A helical minibinder against an Mrr domain protein

The starting design was an 82-residue, three-helix minibinder set against a restriction endonuclease type IV Mrr domain-containing protein from Methanosarcinales. All structures and binding changes described here came from computation, not laboratory measurement.

Target sequence: MGLFRKLRKVISVIFENEAEQKGDDFEKYVVDLFDEKGFSIVQWTTDMARKHTRFVESDCGPDLVLRYRQTNEIFCVECKYRSKLFKGKLQWSSPKQLGRYRTFANDNLVPFFVVIGLGGKARKPKRMFCVPLEEANYPALSPELFEKFERSPKKKFLWKNGMMK

Starting design: KLTKKEKKKKRKKQKKKDAIEQPEIIPEMVELGAPDEDIEMVEGFYVNYMANDDESDDEAEEMLDRLLAKIARDNRRRLRRQ

The predicted pose of the binder on its target:
């Protein structure tokens, strides 16, 4: 039988409750950085269906689909929180998950951004990065890459010329 | 009953399947907030498992069970201190 399927399942059971809370906390934190007058939330997807071990066809989408009200531009945001780097890299995704995000972005032809919180607390991250998906080429990002997209974790998001800042 | 060659081929095939799973495990453990020591132990288990063609499936599973029990025990201790 699959030893590593057993490993993944048991690891999930050991750590699941704290990880779920941190992910939820950070997701809410990111939503609050989108000013209500400038942005509307088209879709806000939770991870509950995925965690019940049932695949849902629409479950491969991003955490957030947003609209910039002034131009009606639609874009996607995935929220990831990590307390620290692992071996000097930001381990934000997996090969399977990254593939699913790229497929979604290509199929829908929408801008896709990964908002990553690093350090501090999920509800008060020390550092934050907003990485366009086309720049997030690997599940583990080096500092030379992710630091180019660093932003203040306290500033509201801005939308200019198809780019989120 | 399987021959030595057939057992070795079966083990290599299973290791090919296991190699697909390992890249998902490390990111999952980091996302879950697992301590570096636990992640290093899981990584070490994977490296040893992949390198050791002579290890039986029962031996590999026993090693995995000991590893997981230690991780669970250490996590319970960490949670009590918080």
């Amino acid at each position: 039988m699959g030893l590593f399927r057993k490993l993944r399942k048991v690891i999930s059971v050991i750590f699941e409750n704290e990880a779920e809370q941190k992910g939820d906390d950070f997701e809410k934190y990111v939503v609050d950085l989108f000013d209500e007058k400038g942005f509307s939330i088209v879709q806000w997807t939770t991870d509950m269906a995925r965690k019940h071990t049932r695949f849902v066809e629409s479950d491969c989408g991003p955490d957030l689909v947003l609209r910039y009200r002034q131009t009606n531009e639609i874009f996607c945001v995935e929220c990831k929180y990590r307390s620290k780097l692992f071996k000097g890299k930001l381990q934000w995704s997996s090969p399977k998950q990254l593939g699913r995000y790229r497929t979604f972005a290509n199929d829908n032809l929408v801008p896709f951004f990964v908002v990553i919180g690093l350090g501090g607390k999920a509800r008060k991250p020390k550092r934050m990065f907003c990485v366009p998906l086309e720049e997030a080429n690997y599940p583990a990002l080096s500092p030379e890459l992710f630091e180019k997209f660093e932003r203040s974790p306290k500033k509201k998001f801005l939308w200019k010329n198809g780019m989120m800042k | 009953k399987l021959t030595k060659k057939e057992k070795k081929k079966k083990r290599k095939k299973q290791k090919k399947k296991d190699a697909i799973e390992q890249p998902e495990i490390i990111p999952e453990m980091v996302e879950l907030g697992a301590p570096d020591e636990d992640i290093e132990m899981v990584e070490g288990f994977y490296v040893n498992y992949m390198a050791n063609d002579d290890e039986s499936d029962d031996e590999a599973e026993e090693m995995l069970d000991r590893l997981l029990a230690k991780i669970a025990r250490d996590n319970r201790r960490r949670l009590r201190r918080q």

The binder's helices gathered around the target's N-terminal helix, covering its hydrophobic Leu3, Phe4, Leu7, Ile11, Ile14 and Phe15 and pairing acids with its Arg5, Lys6 and Arg8. Helices 1 and 2 also reached a second target surface, from Arg82 to Lys96. Each mutant of the binder was made from, and compared with, the best design so far, called the reference.

Mutant 1. Glutamate 40 in helix 2, which grazed the target's Phe86, was changed to tryptophan. The mutant was predicted to bind much more weakly and was discarded. It could not be placed reliably, and so slight an original contact did not explain the loss.

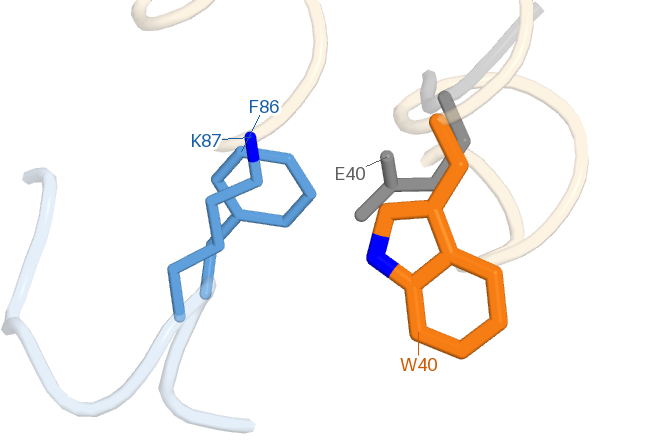
Glutamate 40 to tryptophan, overlaid on the reference pose near target Phe86 and Lys87, with the old side chain gray, the new one orange and target residues blue. Only one of the repeated predictions is pictured each time, with dashes for its possible hydrogen bonds; only those that persist from model to model count as bonds in the text.

Mutant 2. Isoleucine 20 to valine and leucine 32 to threonine in helix 1 were combined with leucine 68 to glutamate in helix 3. Ile20 had no steady partner, Leu32 touched the target's Ile11, Phe15 and Ala19, and Leu68 its Leu7, Val10 and Ile11. The set was predicted to impair binding severely and was dropped. No dependable pose emerged. Polar groups on this hydrophobic face were a likely cause, though no mutation was isolated.

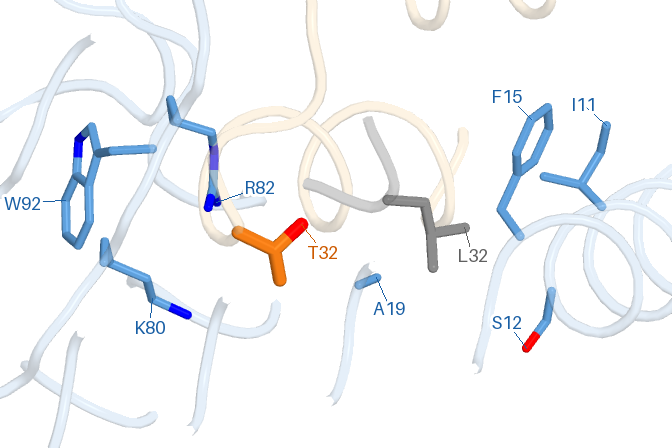
Leucine 32 to threonine, overlaid on the reference pose near target Ile11, Phe15 and Ala19.

Mutant 3. The mutations were glutamate 21 to leucine, glutamate 43 to lysine and asparagine 75 to glutamine, one per helix. Glu21 had touched the target's Phe4 and formed salt bridges with Arg5 and Arg8, Glu43 had paired with its Lys87, and Asn75 had lain against its Ile14 and Phe15, hydrogen-bonding to the Ile14 backbone. Weaker binding was predicted, and the reference stood. The pose was uncertain, but the charge reversal facing Lys87 may have turned attraction into repulsion.

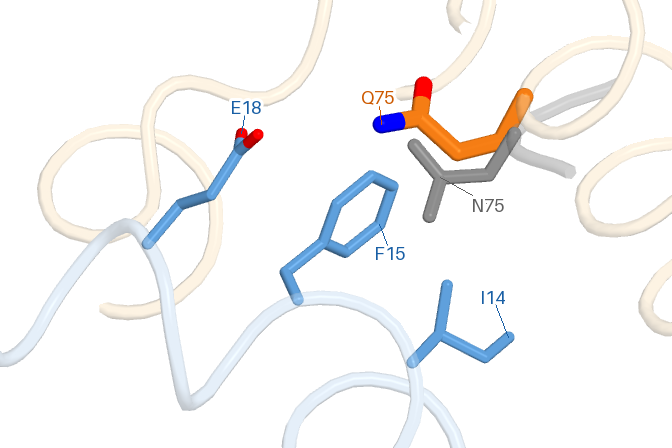
Asparagine 75 to glutamine, overlaid on the reference pose beside target Ile14, Phe15 and Glu18.

Mutant 4. Proline 23 in helix 1, resting on the target's Pro95, became tyrosine. Predicted binding was essentially unchanged, so proline stayed. The tyrosine only brushed Pro95, suggesting that this contact contributed little.

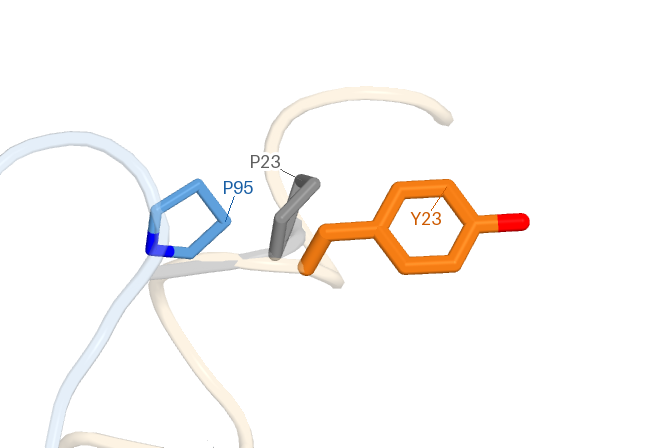
Proline 23 to tyrosine, beside target Pro95.

Mutant 5. Aspartate 36 to isoleucine in helix 2 accompanied glutamate 61 to aspartate and leucine 64 to alanine in helix 3. Asp36 had paired with the target's Lys84, Glu61 had met its Leu3 and paired with Lys6, and Leu64 had covered its Leu3, Lys6 and Leu7. This mutant was predicted to bind more weakly and was set aside. Its placement was unreliable. Removing a charge partner and shortening the other side chains could each have cost something.

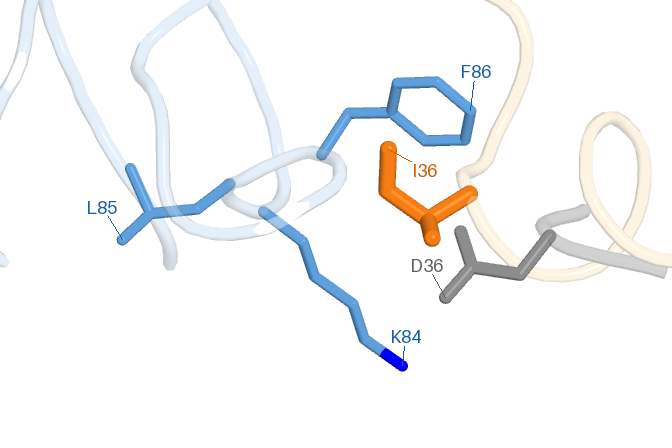
Aspartate 36 to isoleucine, near target Lys84, Leu85 and Phe86.

Mutant 6. Helix 1 received proline 27 to lysine and glutamate 31 to methionine. Pro27 had touched the target's Ser93 and Ser94, and Glu31 had formed a salt bridge with its Arg82. The pair was predicted to improve binding greatly and became the reference. Lys27 lay against the target's Phe86 and Gln91, and Met31 against its Arg82 and Gln91. The binder's Gly33 gained a backbone hydrogen bond to target Lys22, while its Glu24 lost hydrogen bonds to target Ser94 and Lys96. Long, flexible side chains perhaps fitted this surface better, and removing proline may have steadied the helix, but the mutations were not tested separately.

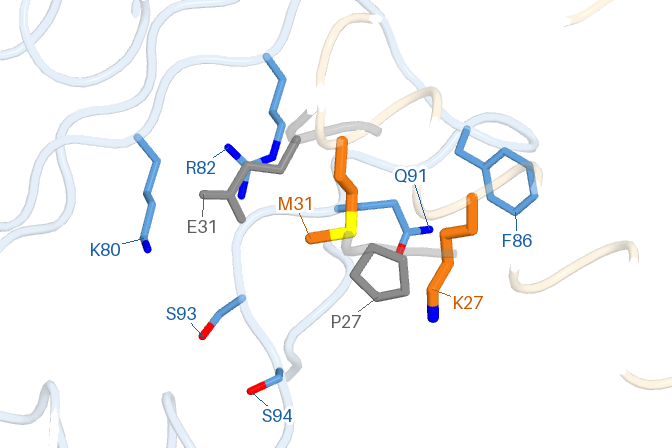
Proline 27 to lysine and glutamate 31 to methionine, near target Arg82, Phe86, Gln91 and Ser93.

Mutant 7. Alanine 34, in the loop after helix 1 and against the target's Phe15, was changed to glutamate. Much weaker binding was predicted, and alanine was retained. No trustworthy pose resulted; a larger, charged side chain probably suited this aromatic contact poorly.

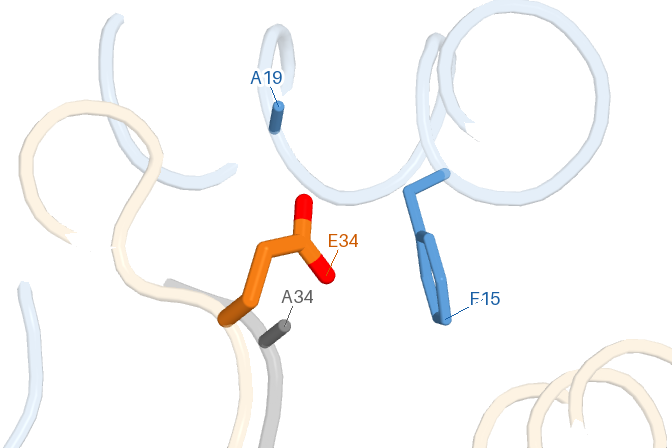
Alanine 34 to glutamate, near target Phe15 and Ala19.

Mutant 8. Glutamine 22 to tyrosine and methionine 31 back to glutamate, in helix 1, joined proline 35 to methionine in the loop. The old residues had touched the target's Phe4, its Arg82 and Gln91, and its Phe15, respectively. The combination was predicted to impair binding greatly and was rejected. With the pose unresolved, lost methionine contacts, a loosened loop and added bulk near Phe4 all remained possible causes.

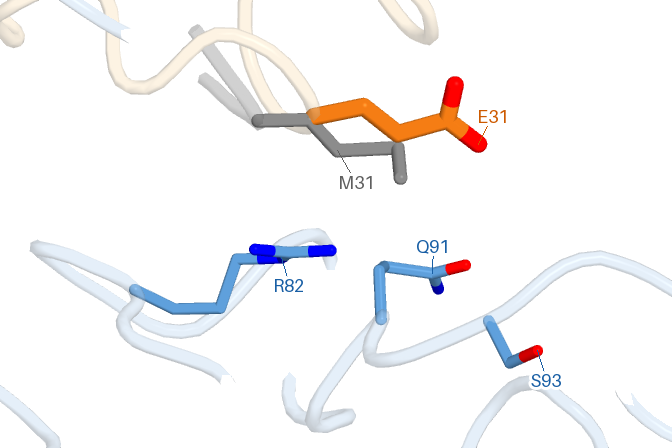
Methionine 31 to glutamate, near target Arg82, Gln91 and Ser93.

Mutant 9. Phenylalanine 45 in helix 2, a neighbor of the target's Phe4, became aspartate. The mutant was predicted to bind far more weakly and was not kept. It had no reliable placement, plausibly because an aromatic contact had given way to a charge that is costly to bury.

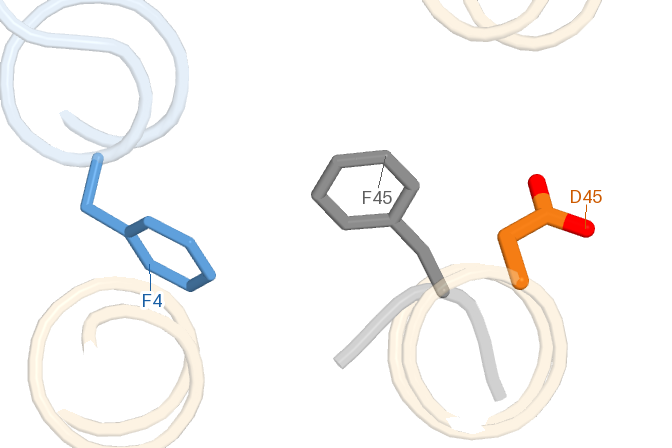
Phenylalanine 45 to aspartate, overlaid on the reference pose beside target Phe4.

Mutant 10. Asparagine 75 to glutamine was now tested alone, at the helix 3 position touching the target's Ile14 and Phe15. It was predicted to bind more tightly and became the reference. Gln75 kept those contacts and the hydrogen bond to the Ile14 backbone, and added another to target Glu18. The extra methylene apparently supplied the reach, which suggested that mutant 3 had suffered from its other mutations.

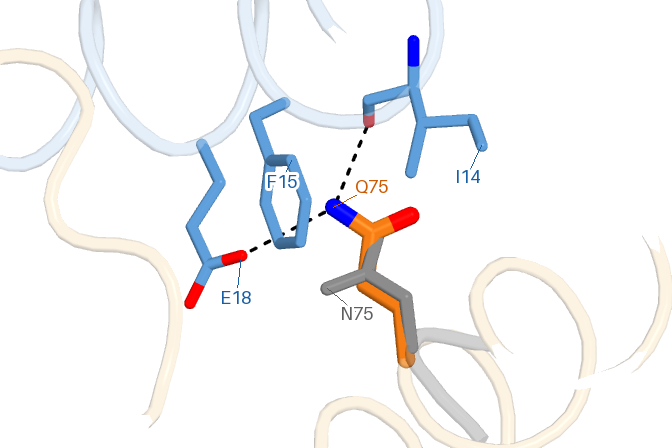
Asparagine 75 to glutamine, beside target Ile14, Phe15 and Glu18.

Mutant 11. Glutamate 21 to leucine was also tested alone. In this reference, the glutamate touched the target's Phe4 and Arg5 and paired with Arg8. The prediction showed no appreciable change, and the reference remained. Leu21 kept the Phe4 and Arg5 contacts without the salt bridge, so nonpolar contact seemed an even trade for the charge pair.

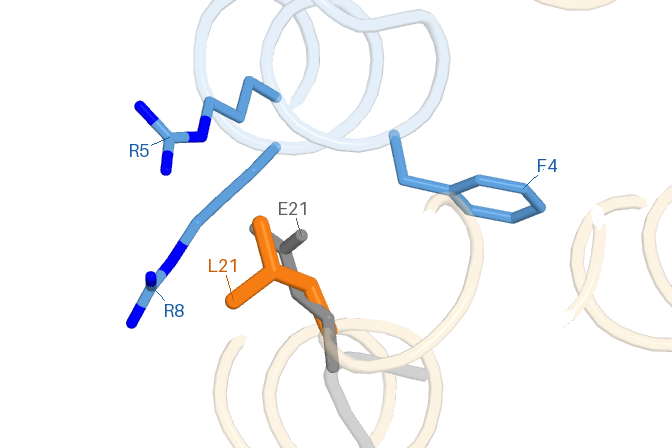
Glutamate 21 to leucine, beside target Phe4, Arg5 and Arg8.

Mutant 12. Glutamine 22 to phenylalanine and isoleucine 26 to leucine in helix 1 came with arginine 78 to leucine in helix 3. Gln22 had met the target's Phe4 and Ile26 its Phe86, while Arg78 had skimmed its Phe15 and Glu18. The mutations were predicted to impair binding and were not adopted. Phe22 and Leu26 kept the same partners, Leu78 had no lasting one, and the binder's Gln75 lost its hydrogen bond to the target backbone. Removing a positive charge near Glu18 may have contributed, but the contacts did not settle the cause.

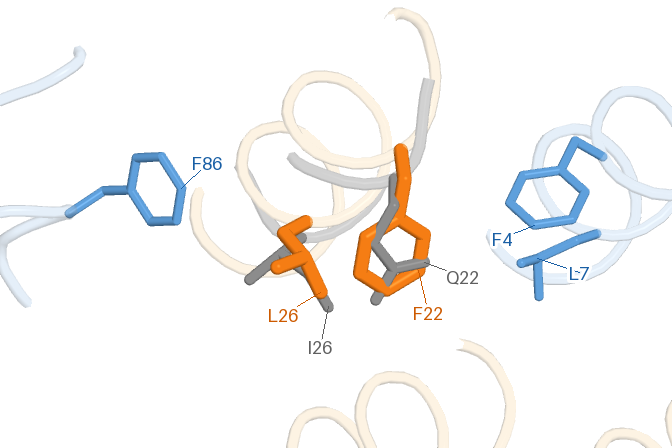
Glutamine 22 to phenylalanine and isoleucine 26 to leucine, near target Phe4, Leu7 and Phe86.

Mutant 13. Leucine 64 in helix 3, lying over the target's Leu3, Lys6 and Leu7, was changed to phenylalanine. Binding was predicted to be far weaker, so leucine stayed. Phe64 touched the same residues, but the binder's Val42, Tyr49 and Asp65 lost their links to target Leu7, Leu3 and Lys6, respectively. Despite new contacts elsewhere, the ring probably crowded a closely fitted site.

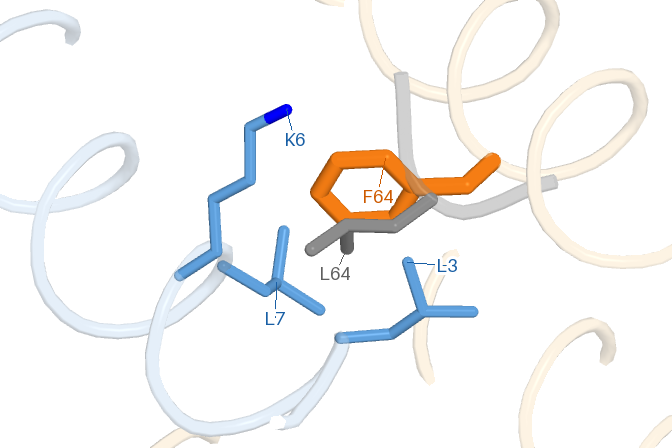
Leucine 64 to phenylalanine, against target Leu3, Lys6 and Leu7.

Mutant 14. Glutamate 28 in helix 1, salt-bridged to the target's Arg8, became tyrosine. The mutation was predicted to impair binding and was dropped. Tyr28 touched the target's Arg8 and Ile11 and hydrogen-bonded to Ser12, but the binder's Glu21 also lost its salt bridge to Arg8. The wider contact apparently did not repay leaving that arginine unpaired.

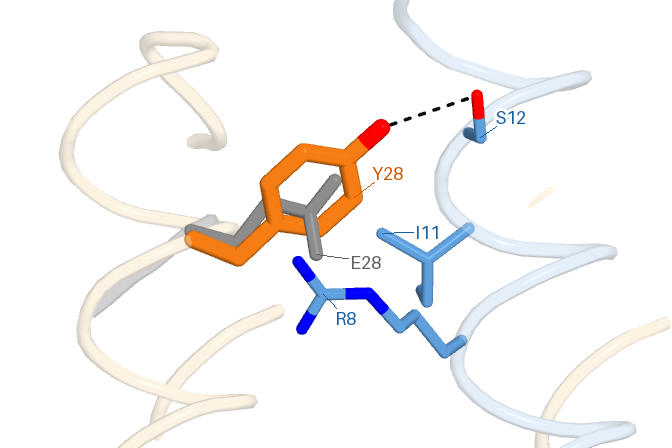
Glutamate 28 to tyrosine, near target Arg8, Ile11 and Ser12.

Mutant 15. Glutamate 21 to leucine and isoleucine 26 to leucine were combined with aspartate 38 to phenylalanine in helix 2. Glu21 had touched the target's Phe4, Arg5 and Arg8, Ile26 had met its Phe86, and Asp38 had only grazed its Phe15. The mutant was predicted to bind more tightly and became the reference. Leu21 gave up the Arg8 salt bridge, Leu26 stayed on Phe86, and Phe38 settled against Phe15, although the binder's Gln75 lost its hydrogen bond to the target backbone. Replacing an acid with a ring beside Phe15 was a plausible source of the gain, but was never tested alone.

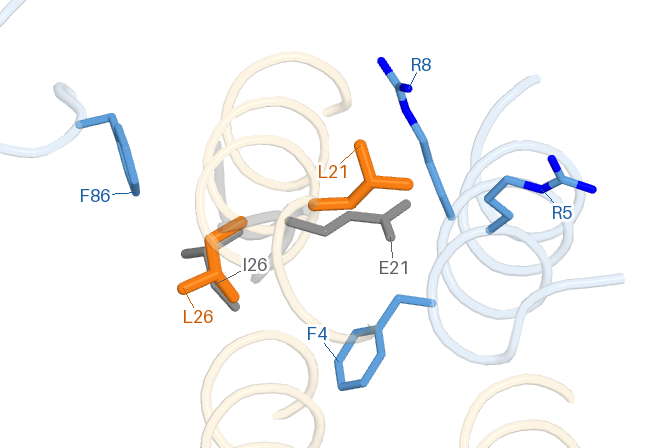
Glutamate 21 to leucine and isoleucine 26 to leucine, near target Phe4, Arg5, Arg8 and Phe86.

Mutant 15 was the best design overall, carrying Leu21, Leu26, Lys27, Met31, Phe38 and Gln75. Its interface was modelled with confidence, and it was predicted to bind far more tightly than the starting design.

Final design: KLTKKEKKKKRKKQKKKDAILQPEILKEMVMLGAPDEFIEMVEGFYVNYMANDDESDDEAEEMLDRLLAKIARDQRRRLRRQ

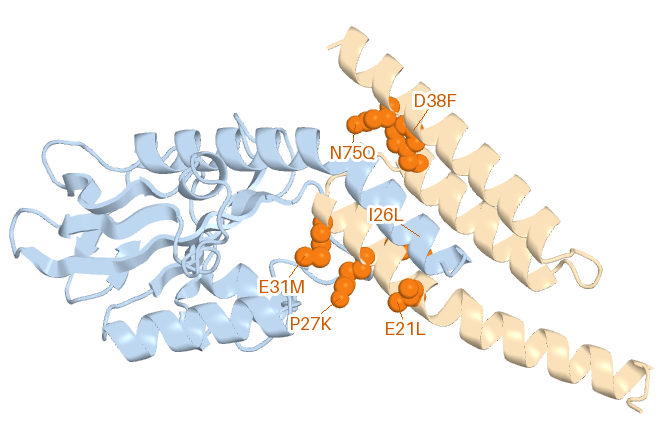
The final complex, with the target pale blue, the binder pale orange and side chains differing from the start as orange spheres.

The predictions favored close hydrophobic cover of the target's N-terminal helix: aromatic Phe45 at target Phe4, Leu64 at Leu3 and Leu7, Leu32 and Leu68 along the Ile11 to Phe15 face, and small Ala34 with aromatic Phe38 at Phe15. Around this core they favored acids at binder positions 28, 61 and 65 facing target Arg8 and Lys6, and glutamine at 75 reaching target Glu18. On the second surface, the binder's Lys27 and Met31 together suited target Arg82, Phe86 and Gln91. Positions 21 and 23 tolerated the single changes tried. The predictions disfavored acids at hydrophobic contacts such as 34 and 45, aromatic bulk at 40 and 64, and trading the salt bridge at 28 for a ring.